# Editing a minibinder against a DUF4377 protein

Our target is a DUF4377 domain-containing protein from a Sphingobacteriales bacterium.

The target sequence, possibly just one domain of the protein: MRKYLLGAALLSVLAISCSKTKSMESATVIDTGDVAQGGCGYVLRLTDGGKDLRPTYLPSAFQHNGYKVKIKYSTAGEQFVCQTYPTNSVFELIELADIRRDFE

The starting binder, 90 residues long: SKLEIILDIIEVILTIMLIKKIYEAIMNILDKMLLRIERRLRKKGSKKALRILKKIIKINEEIKKIVKKIYMYLMKKEIEELIKLIEKLA

The predicted pose of the binder on its target:
């Protein structure tokens, strides 16, 4: 009985879902470990192409390894060099303009 | 009749989609609330403000854990109902 009330509510919610067409890139948050412990901090791995980007600042809400996110960012062509073994890791430094969770 | 079973299956699928959308909305609200609070507290920069921020981050994480557990429970119930309804068609 109550399932039919839920069905009517579901149709109205589905109508709301179709409004996001802005171009954002999909990425995964990777926790490489603290810089003090030989890591490179948080990086964003682009889903398309697999490139790792190093944000100048990642808000605490998104500092979770494995988070799927959608991002807008800019770059000035600067690089972040991280002292790792056997060779240094180099990431493109980015400035985040926008970030949100991507639940797919 | 078989028509009623098919309509029930459709309703369960729509319920699953709604549960997922509500979960996503709640998680986005929690992220947005934390972003706003973090920006204000980091702008102040005092030791007291940063201690409060650490507490709020932990609370946000605990709420997200609870919301995820509720989401997983509701999805499990709906998937079990879907399986029952599909078996009725056989």
């Amino acid at each position: 009985m109550r399932k039919y009330l839920l069905g009517a509510a579901l149709l109205s919610v589905l109508a709301i879902s179709c409004s996001k067409t802005k171009s954002m890139e999909s990425a995964t948050v990777i926790d490489t470990g603290d810089v003090a412990q030989g890591g490179c901090g948080y990086v964003l791995r682009l889903t398309d192409g697999g490139k790792d980007l190093r944000p100048t600042y990642l808000p605490s809400a998104f500092q979770h390894n494995g988070y799927k996110v959608k991002i807008k960012y800019s770059t000035a062509g600067e690089q972040f060099v991280c002292q790792t073994y056997p060779t240094n890791s180099v990431f493109e430094l980015i400035e985040l303009a926008d970030i949100r969770r991507d639940f797919e | 009749s078989k028509l009623e079973i098919i309509l029930d299956i459709i309703e369960v699928i729509l319920t699953i989609m709604l549960i997922k959308k509500i979960y996503e909305a709640i998680m986005n609200i929690l992220d947005k609330m934390l972003l706003r609070i973090e920006r204000r507290l980091r702008k102040k920069g005092s030791k007291k403000a940063l201690r409060i921020l650490k507490k709020i981050i932990k609370i946000n994480e605990e709420i997200k854990k609870i919301v995820k557990k509720i989401y997983m429970y509701l999805m499990k119930k709906e998937i079990e109902e879907l399986i029952k309804l599909i078996e009725k068609l056989a």

Every structure and binding effect here is a computed estimate that experiments would still have to confirm.

## The later turns of the binder's first helix

We begin with Leu35Phe, which the prediction places below the running best, for now the starting design. The edit exchanges a branched hydrocarbon side chain in the binder's first helix for a larger, rigid ring. Neither version settles into a reliable position on the target, so we have no contacts to explain the difference. We keep the leucine.

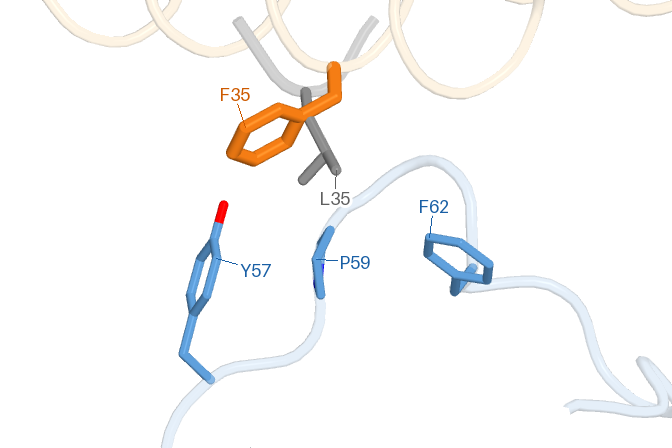
Leu35Phe near the target's Tyr57, Pro59 and Phe62, with the old side chain in gray, the new one in orange and target residues in blue. Here and below, any dashes link polar atoms that lie close in one sampled model; the text goes by what most predictions agree on, which may be fewer bonds.

A turn further along, Glu38Ala is predicted to be unfavorable. Alanine suits a helix, but it gives up glutamate's charge, reach and ability to accept hydrogen bonds. With the binder's placement still uncertain, we can't say which loss matters.

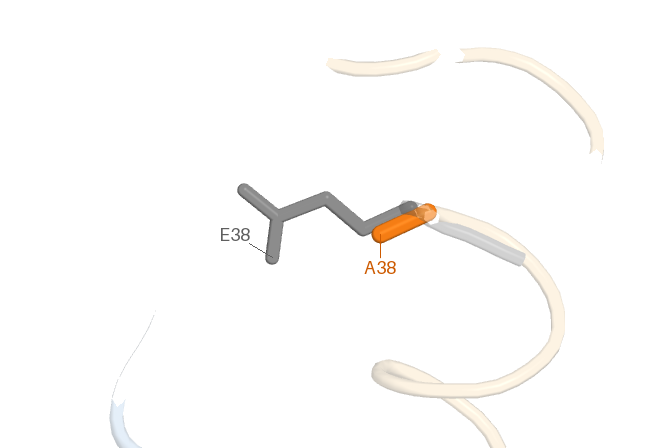
Glu38Ala, with the old binder laid onto the new pose and no target residue close enough to draw.

In the model, Asp31Gly likely disfavors complex formation. Glycine removes an acidic side chain and tends to loosen a helix. Either could be a cost, though there is no dependable interface to check that against.

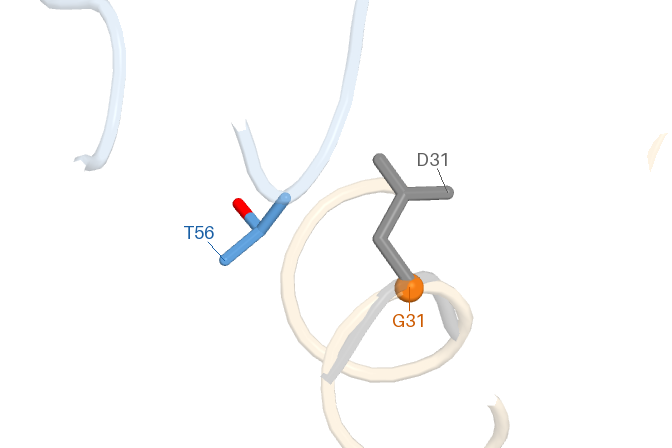
Asp31Gly near the target's Thr56, with the old binder laid onto the new pose.

Taken alone, the Glu38Leu variant is predicted to bind less tightly than the running best. It too has no clear docking position. Since both a small and a large nonpolar replacement fall short, we might infer that glutamate's polar end matters more than its bulk.

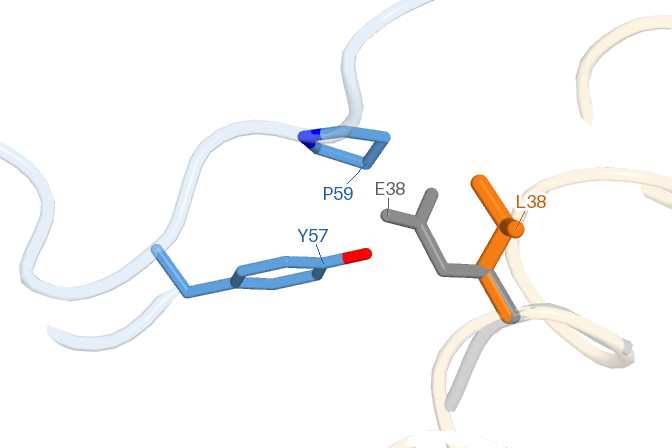
Glu38Leu near the target's Tyr57 and Pro59, with the old binder laid onto the new pose.

With Glu24Met, we have what is expected to be a poorer binder than the running best. Methionine keeps a long, flexible side chain while dropping the charge. The pose remains too uncertain to offer a reason.

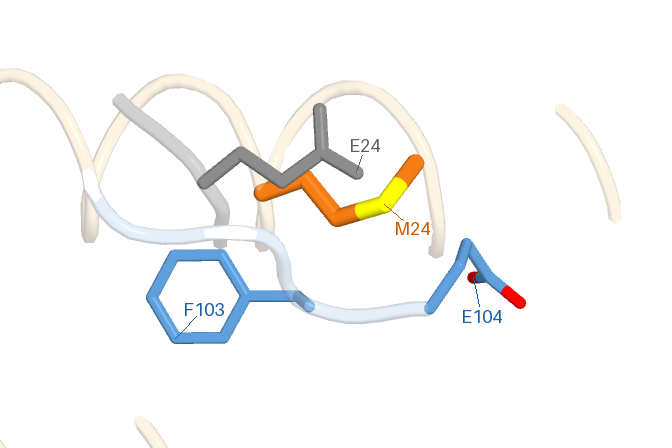
Glu24Met near the target's Phe103 and Glu104.

If we apply Asp31Val, predicted binding goes down, again without a trustworthy pose. Valine and glycine are very different, but both lack a carboxylate and neither is a strong helix former. Those shared features are our best guesses, and Asp31 stays.

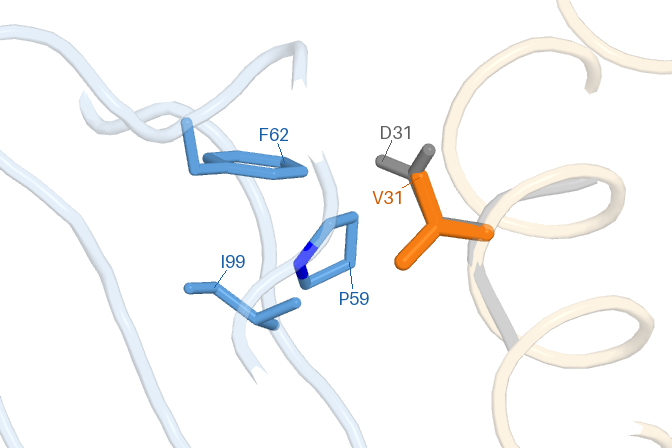
Asp31Val near the target's Pro59, Phe62 and Ile99, with the old binder laid onto the new pose.

## The binder's amino terminus and second helix

The calculation puts Leu3Ala about level with the running best. Trimming this side chain at the start of the first helix leaves the docking as unresolved as before, and we don't carry the edit forward.

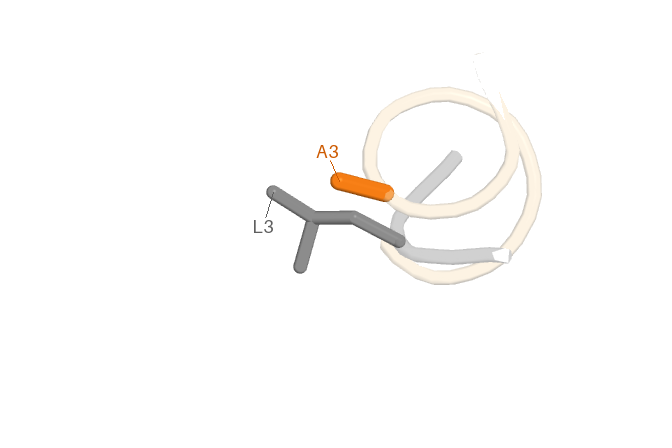
Leu3Ala, with no target residue close enough to draw.

In the binder's second helix, Glu61Arg comes out as unfavorable in the model. It reverses a charge and lengthens the side chain, but no reliable contacts tell us why that hurts. The starting design is still our running best.

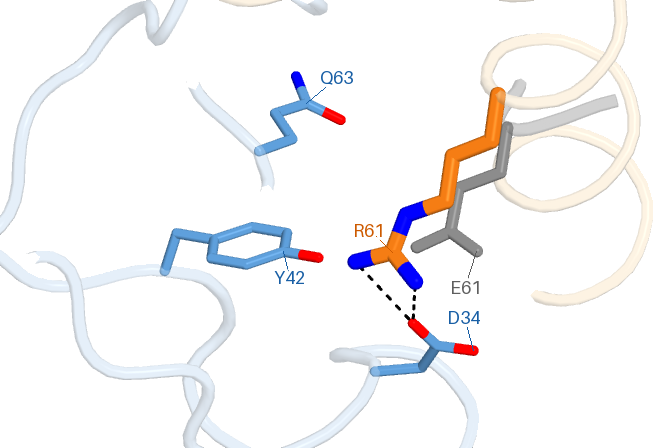
Glu61Arg near the target's Asp34, Tyr42 and Gln63, with the old binder laid onto the new pose.

## The first helix from position 24 to 35

Lys32Arg is predicted to favor complex formation, and by a large margin. Where the lysine version had no settled pose, we can now read an interface. The binder's Arg32 forms a salt bridge with the target's Asp98 and a hydrogen bond to the backbone of its Ile99.

Notice that the charge hasn't changed. Lysine ends in a single ammonium group, while arginine's flat guanidinium can donate hydrogen bonds in several directions. Reaching an acid and a backbone together plausibly helps fix the binder in place. This variant becomes the running best.

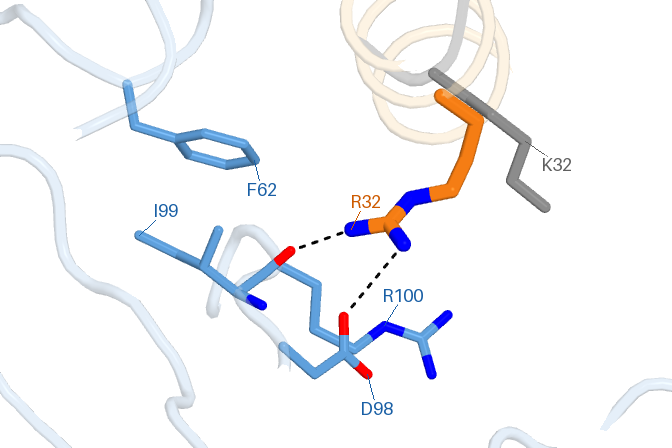
Lys32Arg with the target's Phe62, Asp98, Ile99 and Arg100.

On that background, the Leu35Met variant is predicted to bind more tightly than the running best. Leucine and methionine both rest against the target's Pro59 and Phe62, so the partners are unchanged. Elsewhere, the binder's Asp31 picks up contact with the target's Ala61, and the binder's Glu11 loses contact with the target's Tyr4.

Perhaps an unbranched, flexible chain fits against those two rings more easily. That would agree with the poorer showing of bulky phenylalanine, although it was tried before Arg32 was present. We carry Met35 forward.

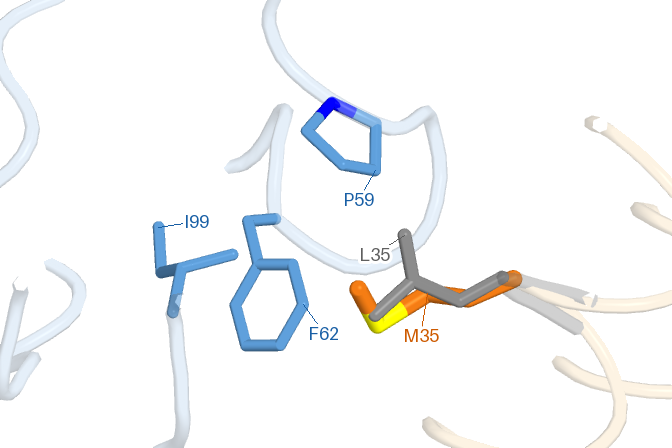
Leu35Met with the target's Pro59, Phe62 and Ile99.

Glu24Phe is expected to make a poorer binder than the running best. The glutamate lies against the target's Phe103, and so does the new ring. You might expect two aromatic rings to pair well, and the contacts don't explain the setback. What we can say is that methionine and phenylalanine, both large and hydrophobic, have each done worse than glutamate here. Glu24 stays.

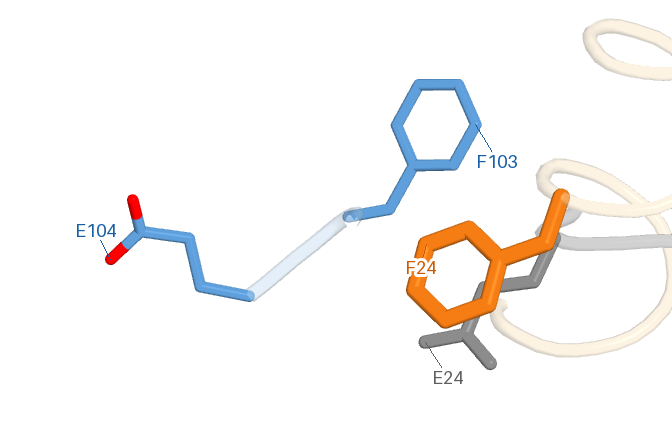
Glu24Phe with the target's Phe103 and Glu104.

## Across both helices

If we apply Glu11Asp/Lys21Arg/Ala25Met/Lys64Val, predicted binding stays about flat. The binder's Glu11 leans on the target's Lys3 and hydrogen-bonds to its backbone. The shorter aspartate loses that bond but touches both Lys3 and Tyr4.

The other edits are at the margins. Binder position 21 goes from grazing the target's Ser17 to grazing its Leu14 and Cys18. Position 25 has no lasting contact either way, and position 64 loses a faint one with the target's Ala61. These effects may be small or may cancel, and we keep none of the edits.

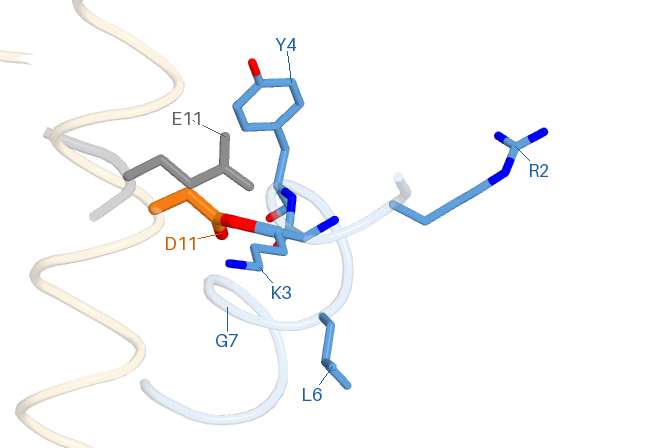
Glu11Asp with the target's Arg2, Lys3, Tyr4, Leu6 and Gly7.

The prediction for Ile57Val sits roughly level with the running best. In the binder's second helix, isoleucine presses against the target's Ser60, whereas valine, one carbon smaller, only brushes it. Meanwhile the binder's Lys21 gains contact with the target's Leu14. With no net advantage, Ile57 remains.

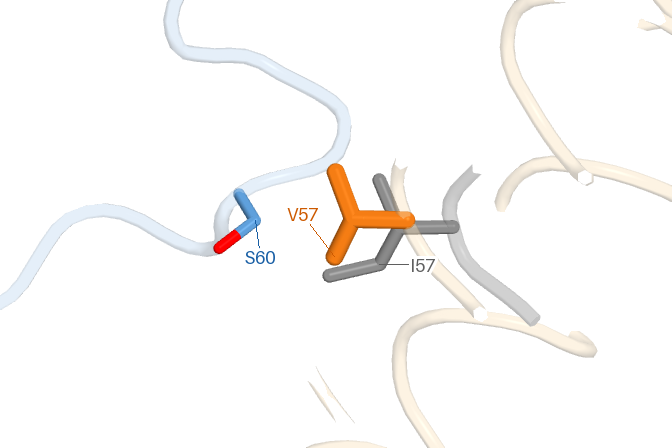
Ile57Val with the target's Ser60.

Glu11Asp/Glu24Ala/Met35Val/Lys64Ser is computed to be favorable. The binder's Asp11 keeps contact with the target's Lys3 but gives up the backbone hydrogen bond. Ala24 still reaches the target's Phe103, so a methyl group is enough to touch that ring. Val35 holds on to the target's Pro59 and lets go of Phe62, while Ser64 loses the lysine's slight contact with the target's Ala61.

Now look at two binder residues that weren't edited. Asp31 comes to lie against the target's Arg101 and forms a salt bridge with it. Arg32 loses both its salt bridge to Asp98 and its hydrogen bond to Ile99, the very contacts that appeared with the large gain earlier.

Smaller side chains may let the helix settle a little differently, trading one charge pair for another. But the four edits arrive together, so we can't credit any one of them. All four go into the new running best.

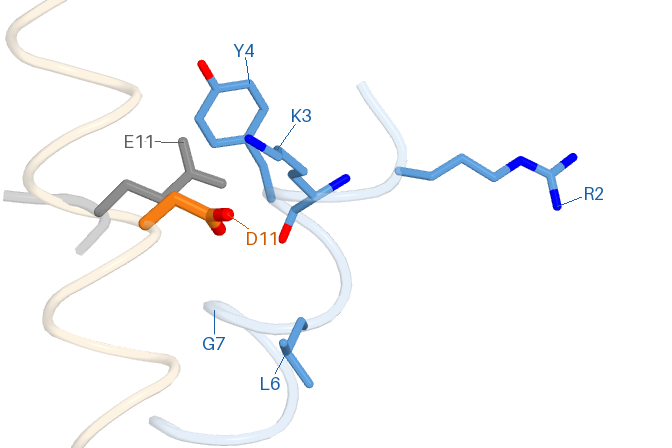
Glu11Asp with the target's Arg2, Lys3, Tyr4, Leu6 and Gly7.

In this new setting, Ile57Val is expected to leave complex formation about unchanged. Once again, firm contact with the target's Ser60 becomes a light touch. Seeing this on two backgrounds suggests that the extra carbon contributes little, and the running best keeps its isoleucine.

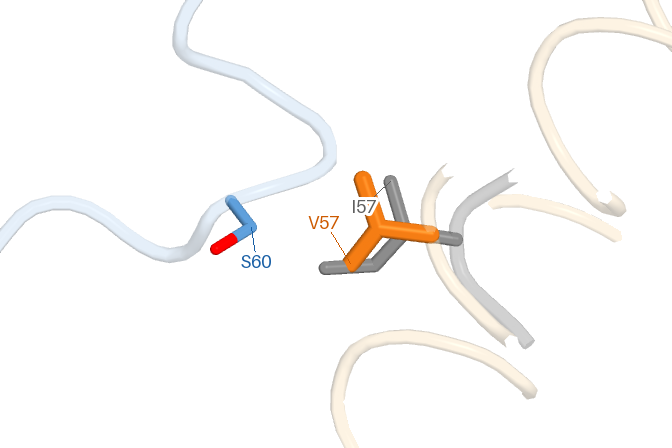
Ile57Val with the target's Ser60.

The Thr15Phe/Leu18Ser/Glu38Trp/Glu61Asn variant is predicted to bind far less tightly than the running best. The model can no longer place it with confidence, so consider what the old residues were doing. The binder's Thr15 and Leu18 sit against Leu6 and Leu10, respectively, in the target's amino-terminal helix. The binder's Glu38 hydrogen-bonds to the target's Tyr57 and to both the side chain and backbone of Ser60, and the binder's Glu61 rests on the target's His64.

Phenylalanine could crowd the first site, and serine takes hydrophobic surface from the second. Tryptophan cannot accept hydrogen bonds as a carboxylate does, and asparagine is shorter than glutamate and uncharged. Any of these could contribute, and we can't separate them. We discard all four.

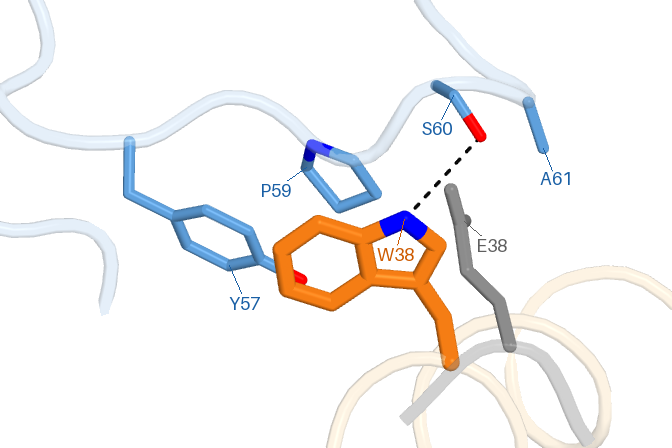
Glu38Trp with the target's Tyr57, Pro59, Ser60 and Ala61.

## What this target wants from a binder

The best design overall is the starting binder with Glu11Asp/Glu24Ala/Lys32Arg/Leu35Val/Lys64Ser. It is predicted to bind far better than the start, and its modelled interface is confident.

Its sequence: SKLEIILDIIDVILTIMLIKKIYAAIMNILDRMLVRIERRLRKKGSKKALRILKKIIKINEEISKIVKKIYMYLMKKEIEELIKLIEKLA

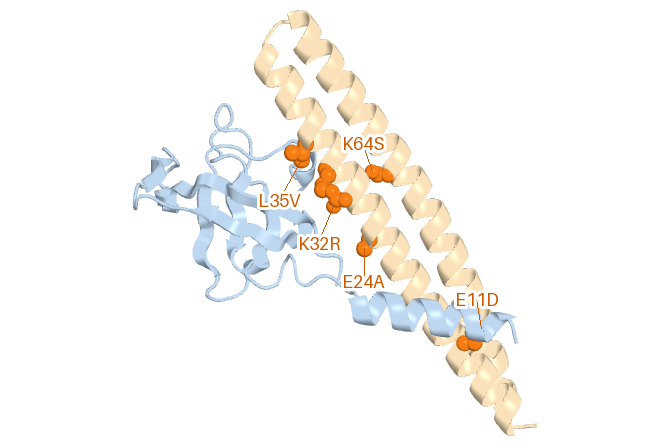
The whole final complex, with the target in pale blue, the binder in pale orange and side chains that differ from the start as orange spheres.

The predictions favor a long first helix that presents mostly nonpolar side chains to the target's amino-terminal helix. The binder's Leu7 meets the target's Tyr4, Thr15 meets Leu6, Leu14 and Leu18 cover Leu10, and Met17 and Lys21 reach the target's Leu14. Further along, the binder's Tyr23, Ala24 and Met27 gather around the target's Phe103. Most of these positions were never edited alone, so their roles rest on the modelled contacts.

Around the target's residues 57 to 64, the predictions favor modest hydrophobic side chains beside well-placed acids. The binder's Leu34 lies on the target's Ala61, and position 35, as methionine or valine, lies on Pro59. Binder Glu38 bonds to Tyr57 and Ser60, Glu61 rests on His64, and Asp31 touches Phe62 while pairing with Arg101. Every variant that replaces one of those three acids is predicted to bind worse. Binder position 57 accepts isoleucine or valine about equally.

At binder position 32, arginine is strongly favored over lysine in the starting design. In the final model, though, it has lost its early partners and sits near the like-charged Arg100 of the target, so its value there is untested.

The predictions argue against large hydrophobic side chains at binder position 24, phenylalanine at 35, and giving up the carboxylates at 31, 38 and 61.